# A nanobody against a nematode glutathione transferase

A phenylalanine marked this site on the glutathione transferase from Tylenchina, sitting in a loop between a glycine and an arginine–glutamate pair. All structures and binding effects described here were predicted by computer, not measured.

Target sequence: MPTSYKLTYFDVRALGETARLLFHYAGVQFEDNRITHEQWAALKPTMPFGQVPVLQVDGHTIPQSFAIYRFLANEFGLAGKTNVEKADLDAIADSFKDFYDEAKNYIYVVCGFREGDADAMYKAHFVPAVEKFFPIYEKVLAESRNGFFVKGGISWVDFYVANSLLTLTNLKADVLDKYPHLKKLKETVHSLPQLKEYVTKRPETKA

Starting nanobody: DVQLQASGGGSVQAGGSLRLSCVASQNVYDLPSIGWYRQVPGSQRERVALIDIDGIKYAGSVEGRFTISRDNAKNSIYLQMNNLKPEDSAVYYCRAGDFSIYWGQGTQVTVSS

Structure prediction before any mutation:
Amino acid sequence: MPTSYKLTYFDVRALGETARLLFHYAGVQFEDNRITHEQWAALKPTMPFGQVPVLQVDGHTIPQSFAIYRFLANEFGLAGKTNVEKADLDAIADSFKDFYDEAKNYIYVVCGFREGDADAMYKAHFVPAVEKFFPIYEKVLAESRNGFFVKGGISWVDFYVANSLLTLTNLKADVLDKYPHLKKLKETVHSLPQLKEYVTKRPETKA
Amino acid sequence: DVQLQASGGGSVQAGGSLRLSCVASQNVYDLPSIGWYRQVPGSQRERVALIDIDGIKYAGSVEGRFTISRDNAKNSIYLQMNNLKPEDSAVYYCRAGDFSIYWGQGTQVTVSS
């Protein structure tokens, strides 16, 4: 009996999309359960952490986006080939969350989650965060020489960062102008033959 | 996109009350932010009451007199405006933030001396 997968998240890329990209890349069937906010009100009390995304695997529910991504990456051979590579991938993904934390005051304002002065938040928070973190990722990509974060090949972190960079580009079109390897990663992932049908047909969203 | 329709404006004497309503196209509890702004001609829109990811925020000039609330069953928010003053006269706008900023059409509030 094939494993049953059901991903539950809103009809937006955001924290659900890396999992969707992993499924489509691997060619593995899953139920892409895109819920409305009305449906969420009824579902929230049934969720392990009261949050989405969640992944059901033969009825077992896995919460937390990074737990889901790592689970799927291990199932699909996208989690790095050695224990050192797995650790290096975790380090990049964790560092990218630190970037989001430092950039969030700009991101939250332009997304309308918080009232604020977008130009002030851009200069005070977004620019310094990009200048602090993106050179690190750029160097890692340059040194791997295969267009991905580790020499062992494509991984879940490539999908996670590429999806994040699409969002950041939608928020600030020139964000990657100084970072050609990051720009190429975003383009390479979104042009993968395995993803072509899905990426072409999916809803276009800012995040 | 979030669609917003504001209503409930009108004319009232100073000291009176009005209740504004805003119907959203989706559940108002799931919007990262939703609330009320107001504008007099020639001025920028100012926040009156906003529910966002940090909680409920009121302009100092309305605190204690205005109350924002949500109604999940009707996908609506309300602004209960008590002890109205002539300086509360403005066009009131419903505003939502959900990856973009969305505005409803304004509803006029006029408070007479």

Numbering runs sequentially along each chain and follows no antibody scheme. In the starting model, binder P32, I53 and F99 gathered around target F113, while binder D54 and R47 formed salt bridges with target R114 and E115, respectively. Every replacement was made in the nanobody, on the best design so far, called the incumbent.

## CDR3 and its neighbours along the target loop

The first mutant was Q26Y+D98F+S100W. Binder Q26 had grazed target H37, binder D98 had brushed target H37, C111 and F113, and binder S100 had shared a backbone hydrogen bond with target C111. It ranked far lower and could not be placed reliably. The aromatic rings may have crowded the interface, though none was tested alone.

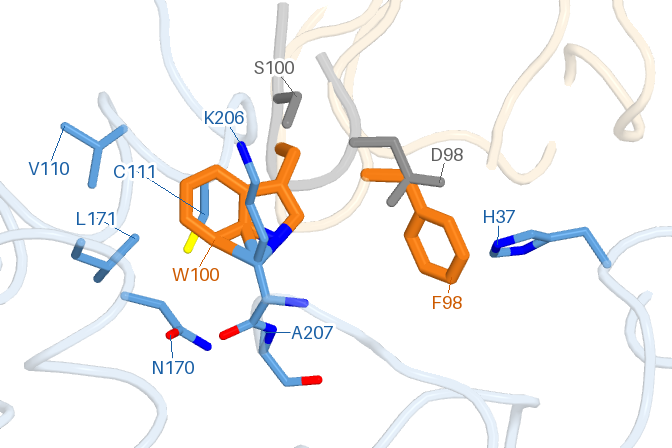
S100W and D98F near target H37, V110 and C111, with old side chains gray, new ones orange and target residues blue. Here and below, any dashes link polar atoms that lie close in one sampled model; the discussion ignores those that don't recur across predictions.

In S33L+G97H+F99L, the serine had hydrogen-bonded to the backbone of target G112, and the glycine had skimmed target C111 to F113. The phenylalanine had paired its backbone with target C111 and rested against target F113 and A207. The combination was expected to reduce affinity sharply. No dependable pose emerged; perhaps the small residues had been letting the target loop come close.

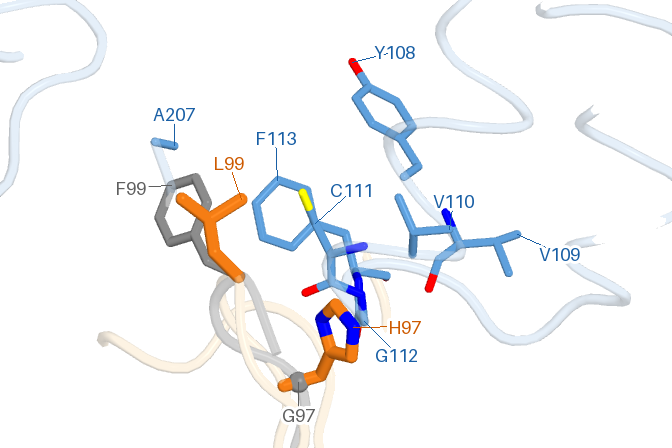
F99L and G97H, laid onto the earlier design's pose, beside target C111, G112, F113 and A207.

S33I+D98L+F99M revisited that serine and phenylalanine, along with the lightly engaged binder D98. This mutant also fell far below the incumbent, with its position unresolved. Like the preceding one, it lacked both the serine hydroxyl and the aromatic ring, so either loss could have mattered.

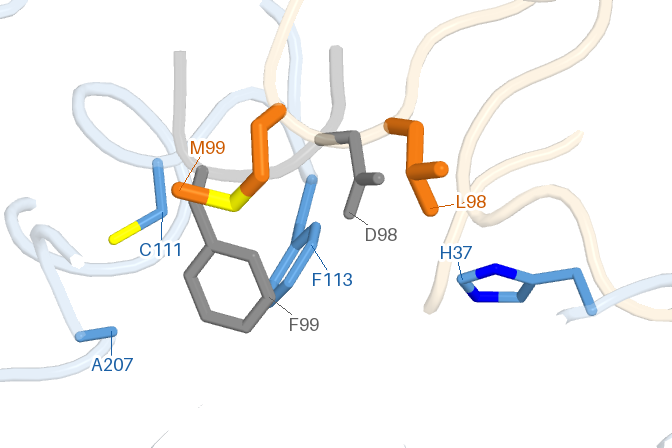
F99M and D98L with target H37, C111, F113 and A207.

## CDR1 and the helix around target H37

D30N+I53V+R95Q spanned the CDRs. Binder D30 had leaned on target H37, binder I53 had lain against target Y108 and F113, and binder R95 had hydrogen-bonded to the backbone of target G112. The mutant ranked lower, and its placement was uncertain. Valine and glutamine might have lacked the reach of their predecessors.

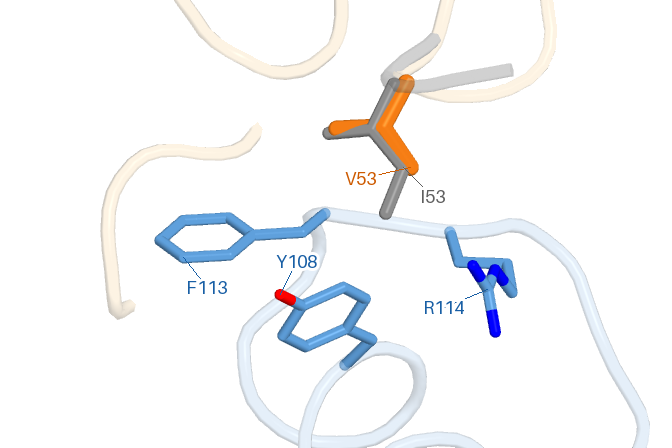
I53V facing target Y108, F113 and R114.

Next, D30S+G97E+D98G changed the aspartate against target H37 and the CDR3 pair that skirted target C111 and F113. A large reduction in affinity was predicted, and the starting design remained the incumbent. Without a trustworthy pose the cause was unclear, although moving a glycine could have altered how CDR3 turned.

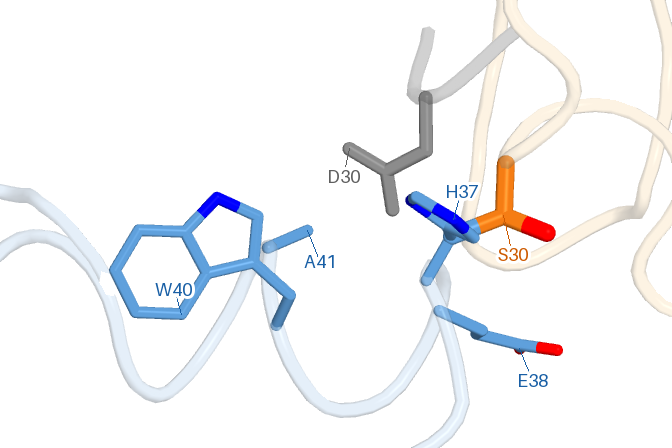
D30S beside target H37, E38, W40 and A41.

D30M replaced only the aspartate that lay against target H37. It was expected to enhance affinity and became the incumbent. Methionine kept that contact and extended to target W40 and A41, suggesting that a flexible, nonpolar chain suited this face of the helix. Elsewhere, binder Q26 and D52 gained hydrogen bonds to the backbones of target H37 and E115, respectively, and binder I53 formed a backbone bond with target F113.

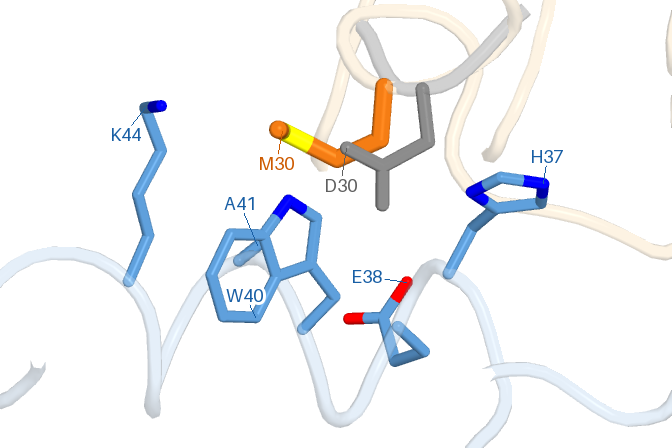
D30M alongside target H37, W40, A41 and K44.

## CDR3 and the surface around target C111

On that background came D98L, at an aspartate that now touched target H37 and hydrogen-bonded to it. The mutant ranked far lower. Leucine still met the histidine but could not make the bond. Binder Q26 also lost its bond to target H37, and binder D52 let go of target R114 and E115. In this setting, the aspartate seemed to support a wider polar network.

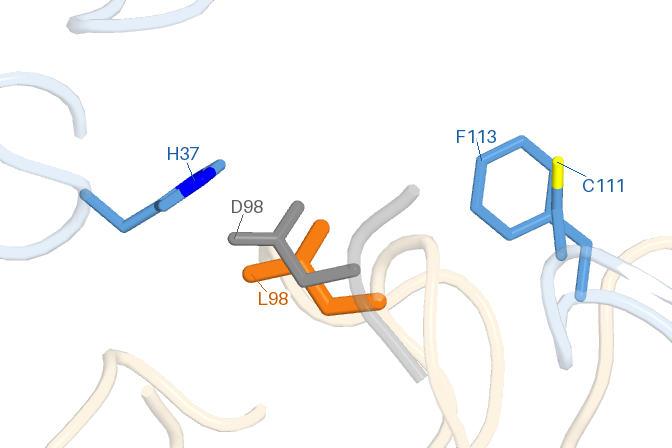
D98L among target H37, C111 and F113.

P32F+F99W+I101W altered a proline against target F113, an isoleucine against target G112, and a phenylalanine that now reached target V12, A14, F113 and A207. It ranked higher, and all three replacements were carried forward. Binder F32 covered target G112 and F113, while binder W99 kept its predecessor's contacts, including the backbone bond to target C111, and added packing against that cysteine. Binder W101 lay along target G112, R114 and E115 and hydrogen-bonded to the backbone of target V109.

Binder S33 also gained a bond to the backbone of target F113, although binder Q26 left target H37 and binder M30 left target A41. Broader rings plausibly enclosed the loop more fully, but their individual shares could not be separated.

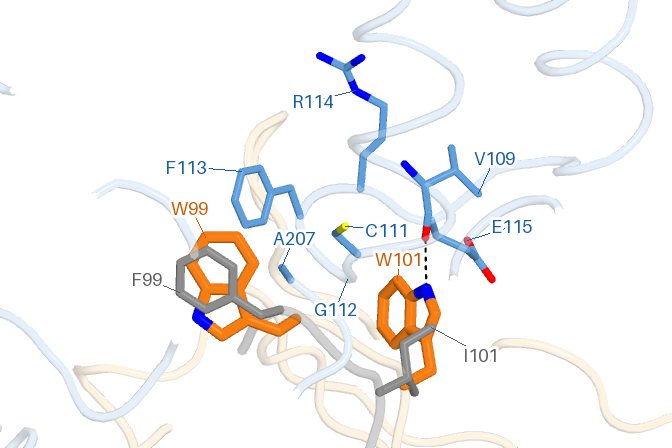
F99W and I101W around target V109, C111, G112, F113 and A207.

## CDR2 and the charged end of the target loop

N27T+D52N+D54S involved an asparagine touching target E38 and a pair of aspartates. Binder D52 had rested on target R114 and bonded to the backbone of target E115, while binder D54 had made a salt bridge with that arginine. Predicted affinity dropped steeply, and no convincing complex formed. Removing negative charge beside the arginine was a plausible cause, though the threonine may have contributed.

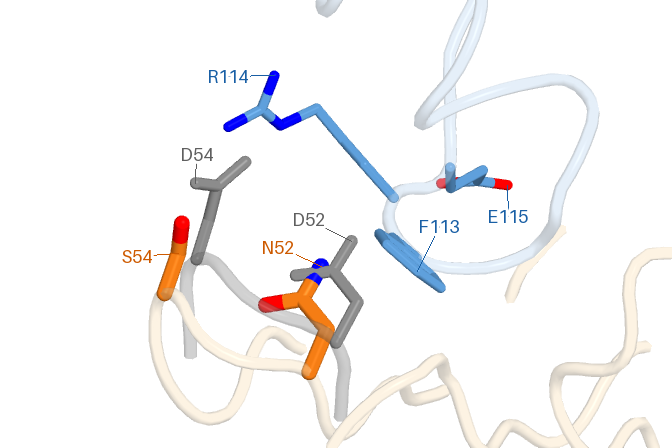
D52N and D54S, superimposed on the earlier design's pose, near target F113, R114 and E115.

I53E changed a residue nestled against target Y108, F113 and R114, with a backbone bond to the phenylalanine. It ranked far below the incumbent. Glutamate only grazed target R114, and binder S33 and D52 lost their respective bonds to target F113 and E115. Despite the nearby arginine, this spot apparently called for a hydrophobic group, since burying a carboxylate against aromatic rings is costly.

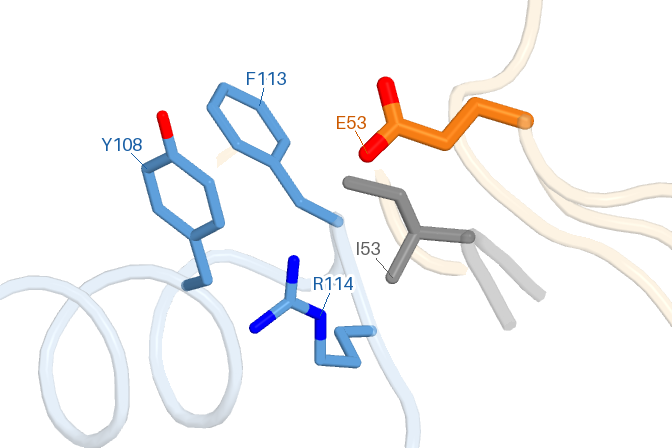
I53E next to target Y108, F113 and R114.

I53F+W99F+W101S exchanged the same isoleucine, the tryptophan against target C111 and A207, and the tryptophan bonded to target V109. Together they were expected to reduce affinity greatly, and the model settled on no reliable arrangement. Smaller CDR3 residues may have uncovered the loop, or a rigid ring may have fitted poorly in CDR2.

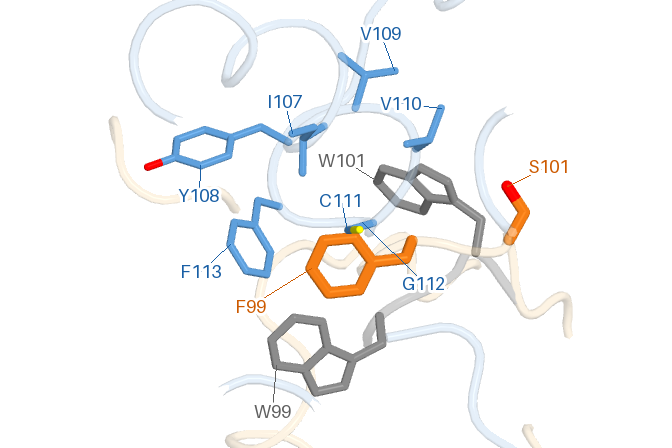
W99F and W101S, overlaid on the earlier design's pose, with target I107 through F113.

I56T concerned a CDR2 residue with no persistent target contact. The ranking was essentially unchanged, and the incumbent stayed. Threonine made no lasting contact either, which probably explained the indifference.

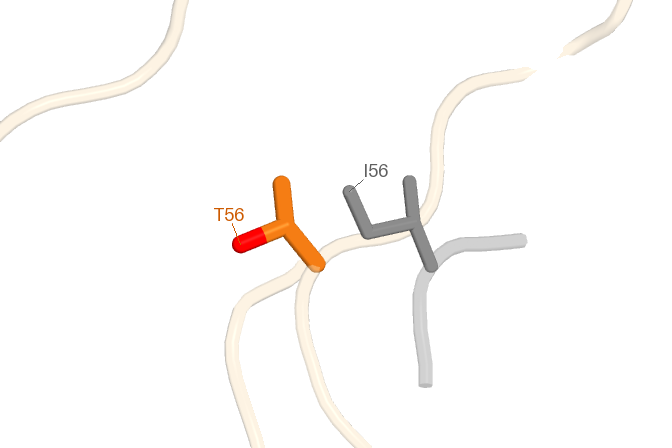
I56T, with no target residue near enough to be drawn.

## Around target F113 and across to H37

In F32I+D52E+D98L, the phenylalanine had covered target G112 and F113, the CDR2 aspartate had engaged target R114 and E115, and the CDR3 aspartate had merely brushed target C111. The mutant ranked much lower. Binder I32 touched only target F113, binder E52 preserved the earlier contacts, and binder L98 met target H37. Lost coverage of the glycine may have mattered, but these modest changes did not fully explain so large a fall.

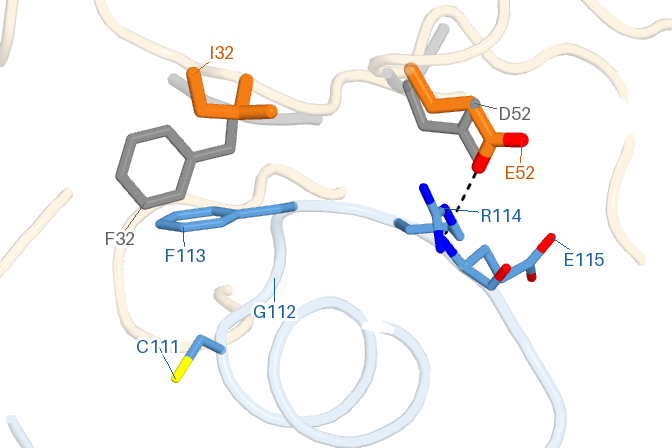
D52E and F32I along target C111 through E115.

W99I replaced just the tryptophan spanning target V12, A14, C111, F113 and A207. A much reduced affinity was expected. Isoleucine retained the backbone bond to target C111 but packed only against target A207, and binder S33 lost its bond to target F113. The backbone pairing alone seemed insufficient without a broad side chain to bridge this nonpolar patch.

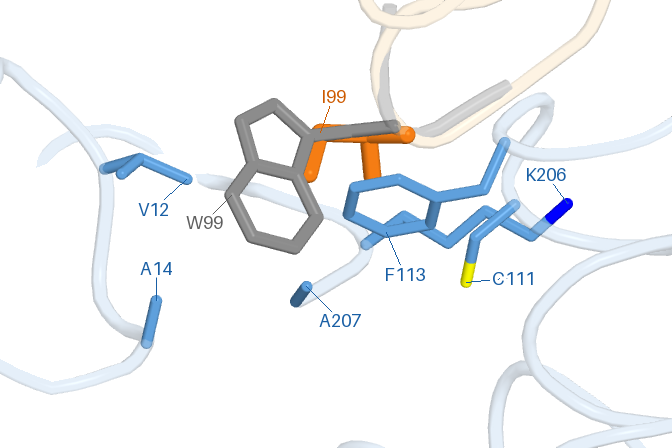
W99I amid target V12, A14, C111, F113 and A207.

M30T+I34V+D98L changed a methionine then lying against target F10, H37 and W40, an isoleucine without stable target contact, and the aspartate brushing target C111. It ranked higher and became the incumbent. Binder T30 only skimmed target H37 and W40, binder V34 stayed out of contact, and binder L98 grazed target C111 and G112. Meanwhile, binder N27 came against target H37, and binder R95 gained a salt bridge with target E115.

The replaced residues' own contacts did not explain the gain, which might have reflected a small reseating of the nanobody. D98L alone had ranked far lower in an earlier background, so its effect appeared to depend on context.

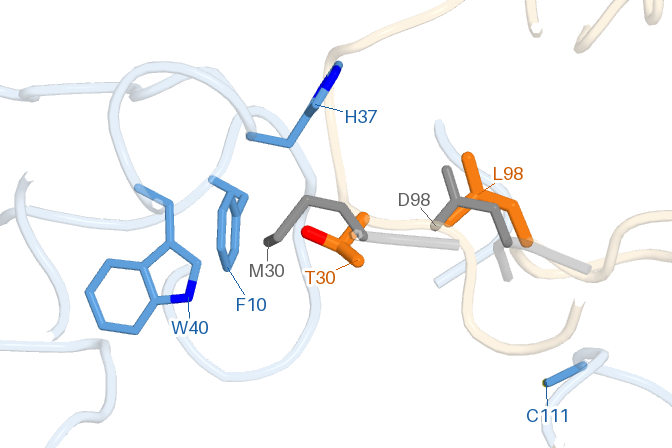
M30T and D98L with target F10, H37, W40 and C111.

## The whole interface

That mutant was the best design of the run. Carrying D30T+P32F+I34V+D98L+F99W+I101W, it ranked far higher than the start and had a confidently predicted interface.

Final nanobody: DVQLQASGGGSVQAGGSLRLSCVASQNVYTLFSVGWYRQVPGSQRERVALIDIDGIKYAGSVEGRFTISRDNAKNSIYLQMNNLKPEDSAVYYCRAGLWSWYWGQGTQVTVSS

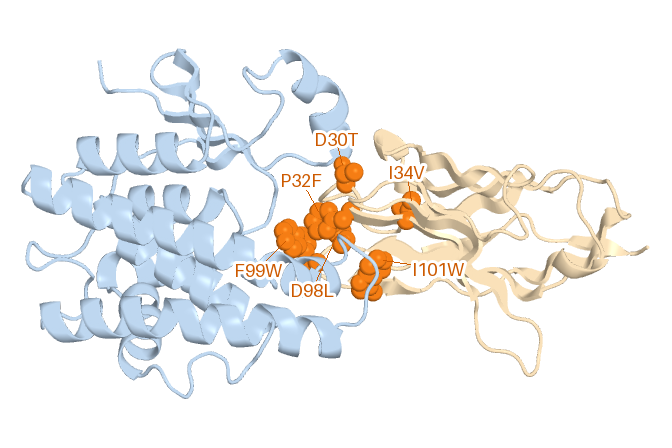
The final complex, with the target pale blue, the binder pale orange and side chains that differ from the start as orange spheres.

The predictions favored a binder that enclosed target C111 to E115 with aromatic surface and hydrogen-bonded to its backbone. The clearest evidence was for tryptophan at binder position 99, reaching target V12, A14 and A207, and hydrophobic isoleucine at binder position 53, against target Y108 and F113. Aromatic binder F32 and W101 and small, polar binder S33 were supported only by combined replacements.

The favored models also matched the loop's charges, with binder D52 and D54 beside target R114, and binder R47 and R95 beside target E115, which took a hydrogen bond from binder Y37 as well. Preferences near target H37 were less fixed: binder position 30 accommodated methionine or threonine, and the choice at binder position 98 depended on its surroundings.

The predictions argued against a carboxylate at binder position 53 or a smaller aliphatic residue at 99. More tentatively, they discouraged bulk at binder positions 33, 97 and 100, and removal of the CDR2 acids.